# Changing a nanobody against ThiS

The target is the bacterial thiamine biosynthesis protein ThiS.

Target sequence: MDKKDICGQEERMRITLNGEIKECPAGTTIEKLLELYTIDKHRTAVELNAQIIPRKEHSSRIVKDTDVLEVVTFVGGG

Starting nanobody, numbered sequentially along the chain: QVQLVESGGGLVQAGGSLRLSCAASGSGFFILSAGWYRQAPGKERELVAAISLAGSTNYADSVKGRFTISRDNAKNTVYLQMNSLKPEDTAVYYCNFYIGRLRGDDIETYEYWGKGTPVTVSS

Predicted starting complex, target first:
């Protein structure tokens, strides 16, 4: 089996996002995480380790290794 | 304004059942997550059961297999079905809601607590 991950390695964290394991760089905020996975940050509720995190904290709350996040986007018709 | 209406508590013999309800009334919001906590005299408030944002449930070890949390989103109501009650379940039970409101393109979130529902389980 070939190893293809030598060049450009960076520290990675593993989190659970909506039941799927995802990787992100150390220091990633909730807001950046939503951006990385193309999730609308405006009408999105986030629960981190069983706690709802207010939208005003998304830009400052840093996810940690093994964190469990649930995100739900609320869209109106129109 | 959101107002919480709690019901279902009271006195019951050991081995019996009760169903607690907590309804969030008002308009312009939806329930994000909910839970039930309890506090016996002289003790810390403890989590009993919760429903997460995505709908997953979590229970305290002391109530697993006996209590069931559920919700009815159309009625903005959360329930706690309490079966096989024991005297050590005696406490004031508090419902807890996180709600969401759409403000333009944003969602704002708020936390609410019920005033408490006494439950007494006699031996």
């Amino acid at each position: 089996m070939d190893k293809k991950d030598i060049c450009g390695q960076e520290e990675r964290m593993r989190i659970t996002l909506n039941g799927e394991i995802k990787e992100c760089p150390a220091g990633t905020t909730i807001e950046k995480l939503l951006e990385l996975y193309t999730i609308d940050k405006h009408r999105t509720a986030v629960e981190l380790n069983a706690q709802i995190i207010p939208r005003k904290e998304h830009s400052s709350r840093i996810v940690k290794d093994t964190d469990v996040l649930e995100v739900v986007t609320f869209v109106g018709g129109g | 304004q959101v107002q919480l209406v709690e019901s279902g508590g009271g006195l019951v013999q050991a081995g019996g059942s009760l169903r607690l309800s907590c309804a969030a009334s008002g308009s312009g919001f939806f329930i994000l997550s909910a839970g039930w906590y309890r506090q016996a005299p002289g003790k810390e408030r403890e989590l009993v059961a919760a429903i997460s944002l995505a709908g997953s449930t979590n229970y305290a070890d002391s109530v697993k297999g006996r209590f069931t949390i559920s919700r009815d989103n159309a009625k903005n109501t959360v329930y706690l079905q309490m079966n096989s009650l024991k005297p050590e379940d005696t406490a004031v039970y508090y419902c807890n809601f996180y709600i969401g409101r759409l403000r333009g393109d944003d969602i704002e979130t708020y936390e609410y607590w019920g005033k408490g529902t006494p439950v007494t389980v006699s031996s």

Every structure and binding outcome here is a computed prediction, with no measured affinity behind it.

## Round 1: L32K+S33V+I107V

Might L32K+S33V+I107V be expected to bind more poorly than the starting design? Yes, far poorer binding is expected, and no reliable pose emerges. In the starting binder, L32 in CDR1 rests on the target's A45, I52 and F74, while neighboring S33 only grazes the target. I107 in CDR3 lies against the target's R43, T44 and F74. Putting a charged lysine on a greasy patch is a plausible cause, though the changes cannot be separated.

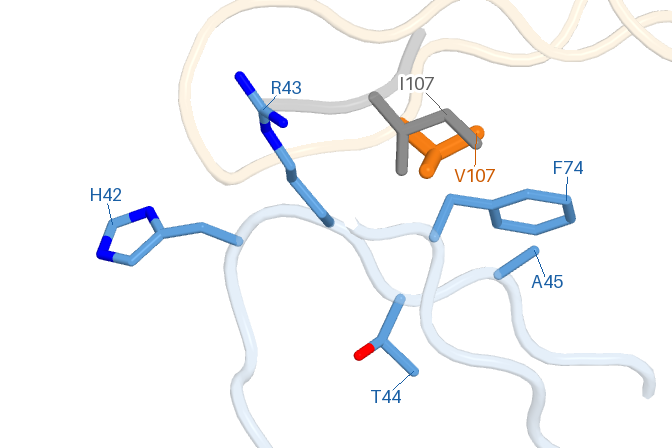
I107V laid onto the earlier pose near target R43, T44 and F74, with the old side chain gray, the new one orange and target residues blue. The close-ups each come from a single predicted structure, whose polar contacts are dashed; the text counts only contacts that most of the models share.

## Round 2: S52T+Y98E+I107Y

Gain, loss or no change from S52T+Y98E+I107Y? A large predicted loss, with no dependable placement on the target. The binder's S52 in CDR2 had hydrogen-bonded to target E70, and its Y98 in CDR3 had covered target I52. Glutamate is a poor partner for isoleucine, and tyrosine at binder position 107 needs more room, so several causes are possible. The starting design stays.

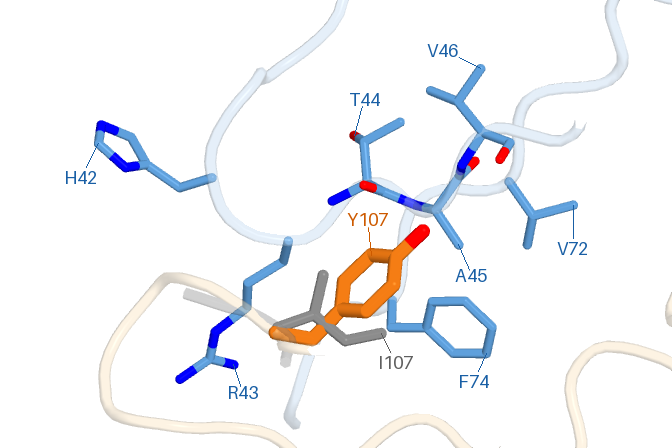
I107Y laid onto the earlier pose, near target R43, T44 and F74.

## Round 3: Y98W+D105G+D106Y

Is the binder predicted to bind better with Y98W+D105G+D106Y in CDR3? Yes, better. The binder's W98 keeps target I52 and also reaches P54, nonpolar residues that suit a broad ring. Its G105 only brushes target H42, where the aspartate had rested, and Y106 takes up that histidine at the cost of a salt bridge to target R55.

The pose also shifts. The binder's S33 gains hydrogen bonds with target E47 and the backbone of I52, and framework Y37 bonds to target Q51, while binder L53 loses some packing. No single change can claim the credit, and the trio is carried forward.

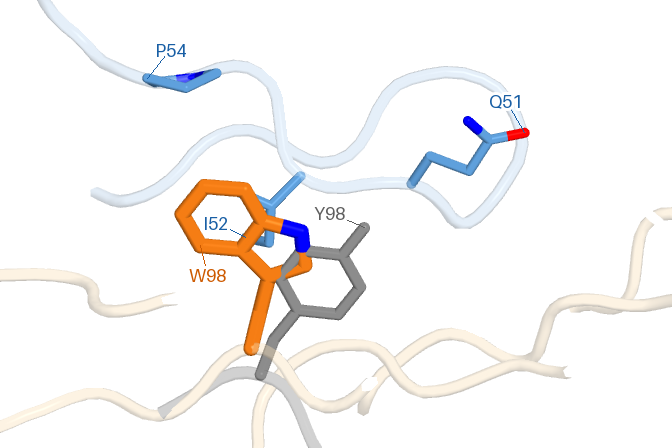
Y98W beside target Q51, I52 and P54.

## Round 4: L102M+I107L

Does L102M+I107L make this binder stickier? Yes, it is predicted to be stickier. In CDR3, M102 lies against target R43, whereas the leucine had touched F74 in the shifted pose. The binder's L107 keeps its backbone hydrogen bonds with target H42 and R55 and its packing on R43, T44 and F74, and it adds A45. Leucine branches farther from the backbone than isoleucine and may fit this surface better, though methionine could contribute too. Both changes are kept.

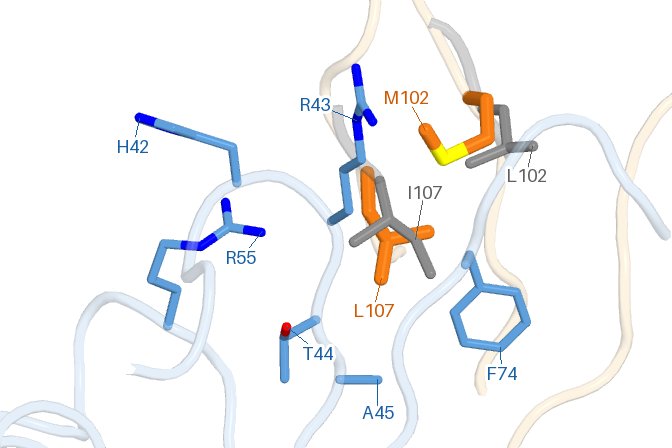
I107L and L102M among target H42, R43, T44, A45, R55 and F74.

## Round 5: F30Y

Can the F30Y variant out-bind the best design so far? No, the prediction is roughly a tie. Either ring at this CDR1 position leans on target F74, and the added hydroxyl finds no hydrogen-bond partner on the target. Binder S33 picks up a contact with target Q51, without evident benefit. F30 stays.

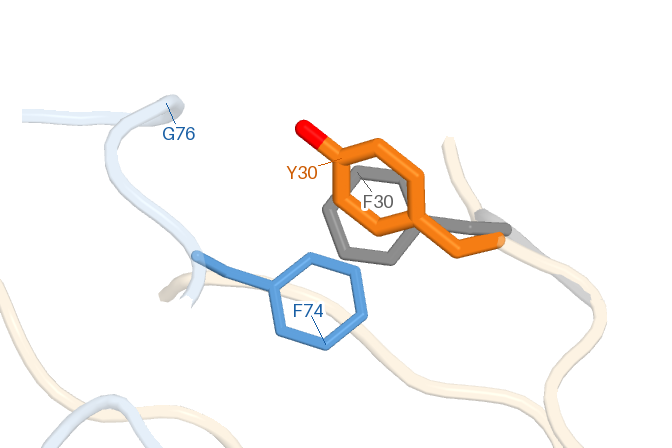
F30Y beside target F74 and G76.

## Round 6: I51V+L53V+N58T

Might I51V+L53V+N58T, all in CDR2, be expected to bind more poorly? Yes, poorer binding is expected. Binder position 51 hardly reaches target A50 in either form. The shorter V53 keeps its backbone hydrogen bond to target E47 and its contact with V72, but trades F74 for packing on E47. Binder T58 touches target A50 and gives up the asparagine's hydrogen bond to the backbone of N49. Lost reach at these two binder positions may explain the decline, and the set is dropped.

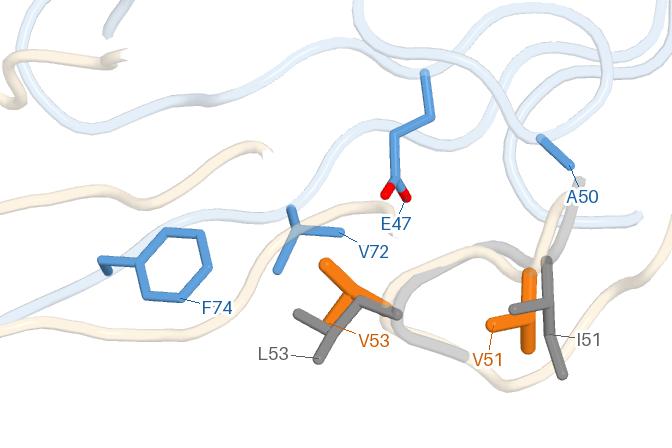
L53V and I51V near target E47, A50, V72 and F74.

## Round 7: S33N+A54D+L107Y

Gain, loss or no change from S33N+A54D+L107Y? The predicted loss is large, and the complex has no trustworthy arrangement. The binder's small S33 had been bonding to target E47 and I52, where asparagine may not fit. Its A54 in CDR2 had sat just within reach of target E70, so aspartate could bring repulsion. Tyrosine also enlarges the closely packed binder position 107. Any of these might contribute, and none is kept.

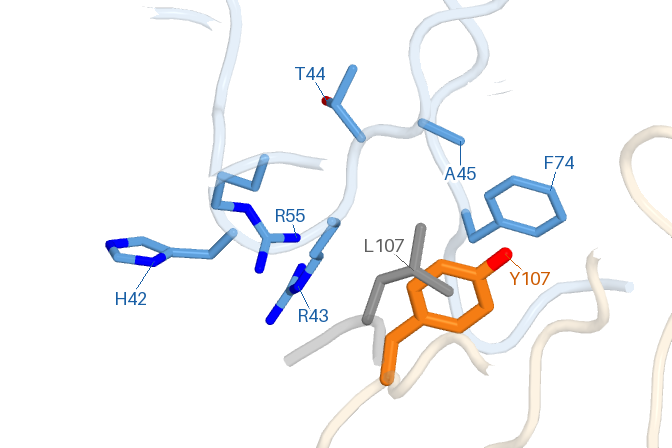
L107Y laid onto the earlier pose, near target H42, R43, T44, A45 and F74.

## Round 8: L32Y+S33G+L107S

Should the binder bind better with L32Y+S33G+L107S? No, it is predicted to be far worse, with no convincing pose. Both binder leucines had rested on target A45 and F74; one becomes bulkier and the other small and polar. Glycine removes the hydroxyl that binder S33 had offered to the backbone of target I52. Disturbing so much of the central interface at once probably leaves too little to hold it.

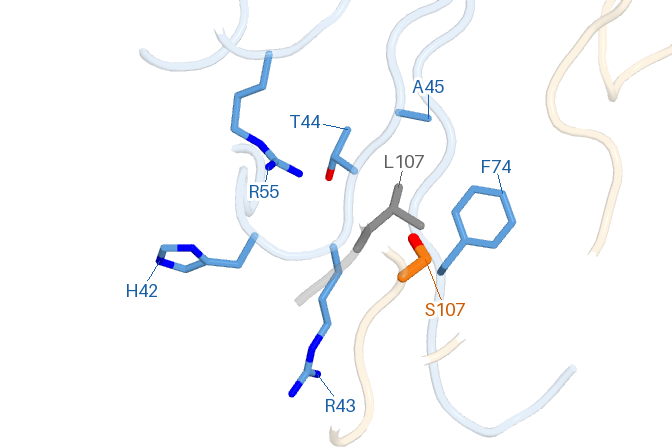
L107S laid onto the earlier pose, near target R43, T44, A45 and F74.

## Round 9: S56F+L107Y

Does S56F+L107Y make this binder stickier? No, it is modelled as less sticky. In CDR2, F56 gains packing on target N49, A50 and V68 but forfeits the serine's hydrogen bond to E70. The binder's Y107 keeps most of the leucine's contacts and loses target T44. Either loss could matter, and the pair is set aside. Since a pose survives here, L107Y alone seems unlikely to explain the collapse in round 7.

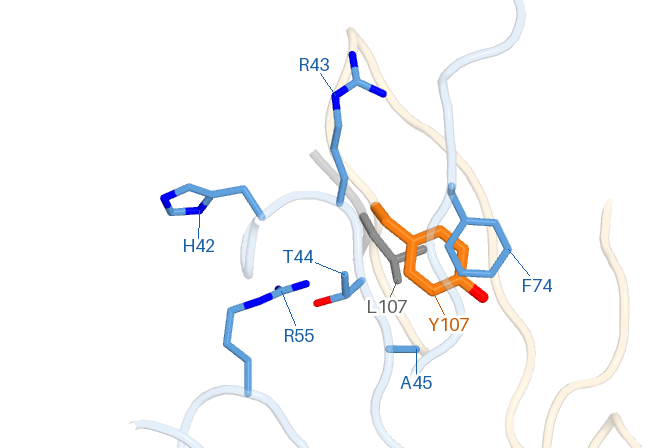
L107Y among target H42, R43, T44, A45, R55 and F74.

## Round 10: L32P+S33N

Can the L32P+S33N variant out-bind the best design so far? No, it is predicted to fall far short and finds no settled position. Proline constrains the CDR1 backbone and removes the leucine that covered target A45, I52 and F74. Next to it, asparagine replaces the binder serine that bonded to target E47 and I52. This stretch seems to need a precise shape, although the blame cannot be divided.

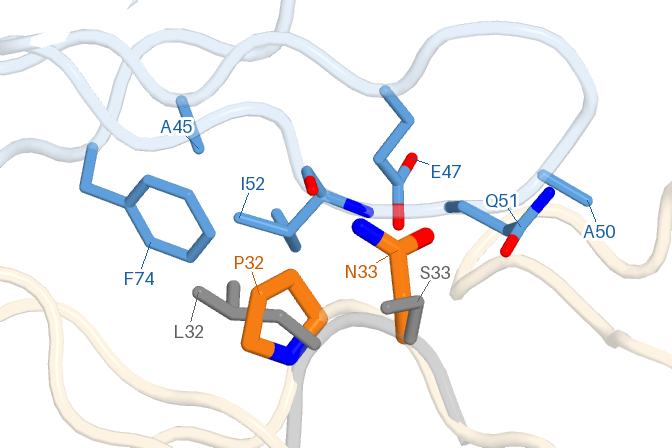
S33N and L32P laid onto the earlier pose, near target A45, E47, I52 and F74.

## Round 11: I31H

Might the I31H variant be expected to bind more poorly? No, it should bind better. Neither isoleucine nor histidine at this CDR1 position makes a lasting contact with the target, and the only addition is binder S33 packing against target E47. An indirect effect on the loop is possible, but the contacts do not really explain the gain. H31 is carried forward.

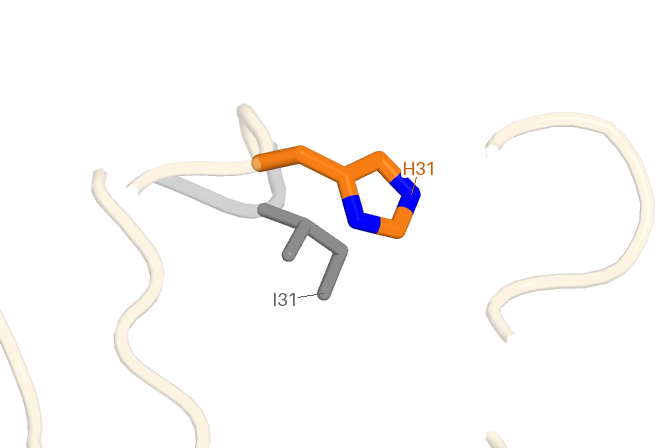
I31H, with no target residue close enough to be drawn.

## Round 12: T57I+G105R

Gain, loss or no change from T57I+G105R? A predicted loss. In CDR2, I57 gives up the threonine's faint contact with target A50. In CDR3, R105 only skims target H42 and R43, as glycine did. Arginine might be unwelcome near target R43, or the loop may need glycine's flexibility, but the contacts offer little explanation. Neither change is kept.

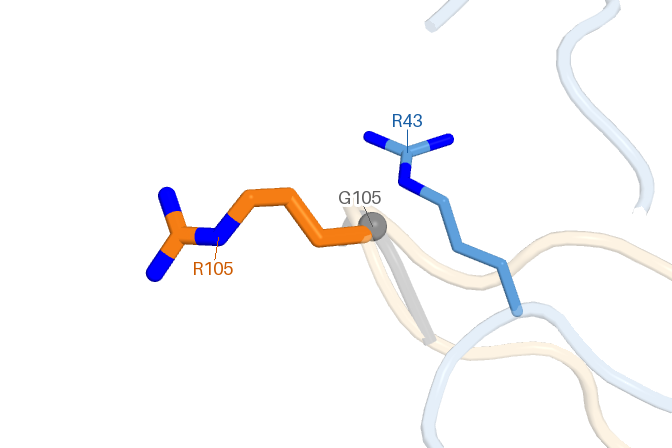
G105R near target R43.

## Round 13: S33D

Is the binder expected to bind better with S33D? No, far worse, and no credible pose remains. The binder's serine had packed against target E47, bonded to it through its own backbone, and hydrogen-bonded to the backbone of target I52. Aspartate would put a negative charge beside that glutamate and cannot donate a hydrogen bond as the hydroxyl does. As this change comes alone, it shows that the position is sensitive in its own right.

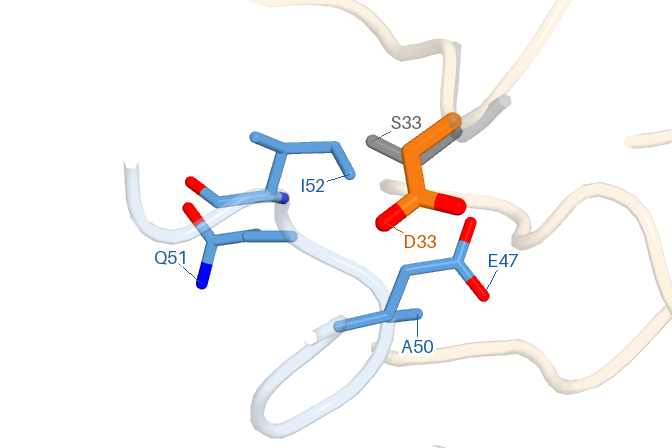
S33D laid onto the earlier pose, near target E47, A50, Q51 and I52.

## Round 14: S52D+L53A+S56R

Does S52D+L53A+S56R make this binder stickier? No, less sticky by prediction. The binder's R56 forms a salt bridge with target E70, but D52 replaces a hydrogen bond to that same glutamate with a like charge close to both E70 and E47. Binder A53 keeps its backbone bond to target E47 and loses V72. Elsewhere, binder S33 changes partners and W98 slips off target P54. Repulsion and lost packing probably outweigh the salt bridge, and the set is dropped.

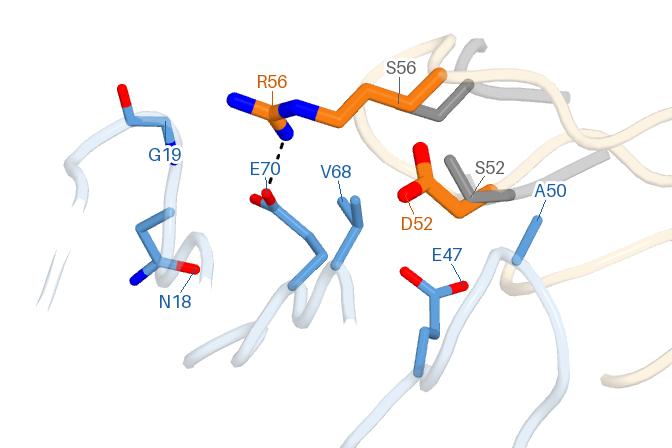
S52D and S56R near target E47, A50, V68 and E70.

## Round 15: L32W

Can the L32W variant out-bind the best design so far? No, it is computed to fall far short. The binder's leucine had covered target A45, I52 and F74, yet tryptophan makes no persistent contact at all. CDR1 rearranges: H31 takes over from F30 on target F74, and S33 loses its packing and backbone bond with target E47, though it forms another hydrogen bond to it. The large ring apparently does not fit, so being hydrophobic is not enough. L32 stays.

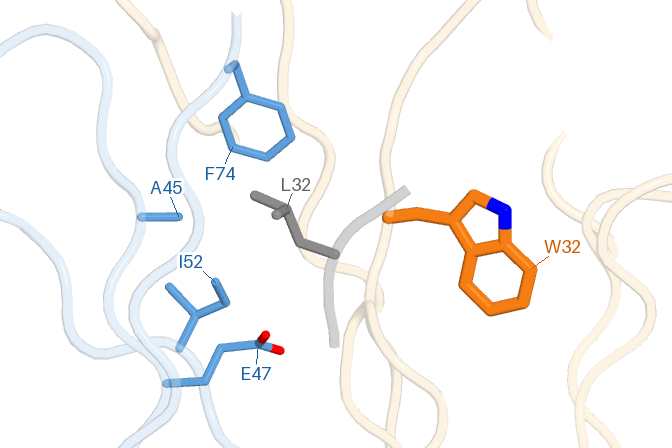
L32W near target A45, E47, I52 and F74.

## Round 16: S52T

Might the S52T variant be expected to bind more poorly? Yes, it should be weaker. Threonine preserves the hydrogen bond to target E70 and the contact with A50, and adds packing on E47 and E70. However, binder S33 exchanges its bond to the backbone of target I52 for one to E47, and binder L47 and N58 lose their packing on target Q51 and N49, respectively. The extra methyl group may wedge the surfaces out of alignment. S52 stays.

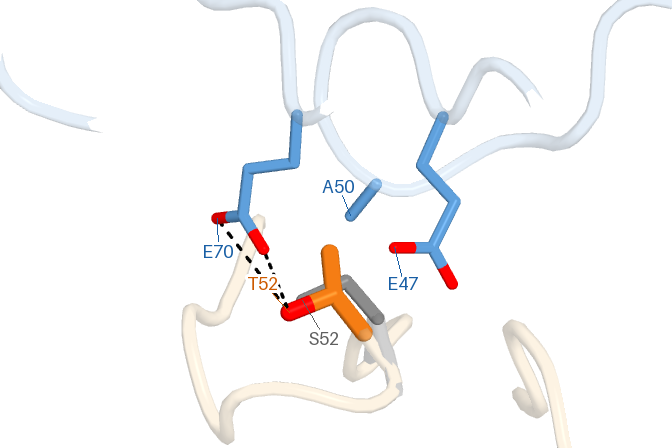
S52T beside target E47, A50 and E70.

## Round 17: Y106R

Gain, loss or no change from Y106R? Essentially no change is predicted. Arginine at this CDR3 position still rests on target H42 and adds a hydrogen bond to it, but also brings positive charge close to R55 in the target's helix. The two effects may cancel, and Y106 is retained.

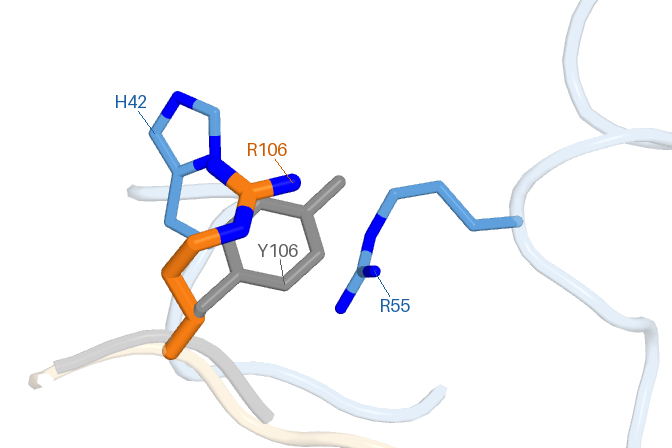
Y106R beside target H42 and R55.

## What this target wants from a binder

The best design overall comes from round 11 and carries I31H+Y98W+L102M+D105G+D106Y+I107L. It is predicted to bind far better than the starting design, with moderate confidence in the modelled interface.

Final sequence: QVQLVESGGGLVQAGGSLRLSCAASGSGFFHLSAGWYRQAPGKERELVAAISLAGSTNYADSVKGRFTISRDNAKNTVYLQMNSLKPEDTAVYYCNFWIGRMRGGYLETYEYWGKGTPVTVSS

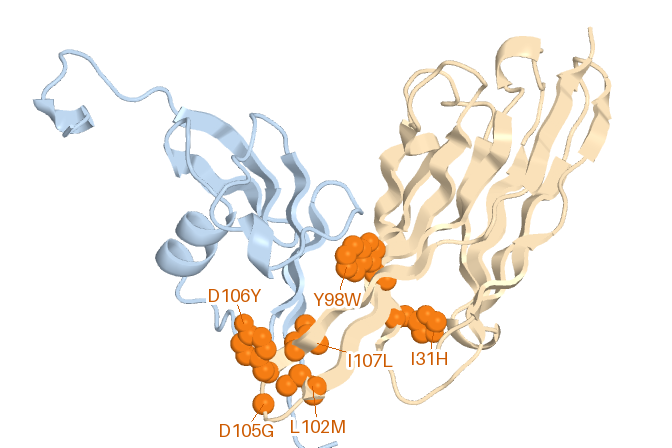
The whole final complex, with the target pale blue, the binder pale orange and side chains that differ from the start as orange spheres.

The predictions favor medium-sized nonpolar side chains over the target's A45 and F74, supplied by binder L32 and L107, with L107 also making backbone hydrogen bonds. Around these, they favor aromatic rings at binder position 30, against target F74, and at 98, against target I52 and P54. Binder L53 covers target V72, and M102 lies on target R43. H31 helps for reasons that remain unclear, while binder position 106 accepts tyrosine or arginine.

Near the target's acidic E47 and E70, the predictions favor small hydrogen-bond donors: binder S33, S52 and S56. Binder N58 and Y37 add bonds to target N49 and Q51.

The clearest things to avoid, each predicted to weaken binding by itself, are tryptophan at binder position 32, aspartate at 33 and even the modest step to threonine at 52. The combined changes also suggest caution with other acids near the target's glutamates and with shortening binder L53 or L107.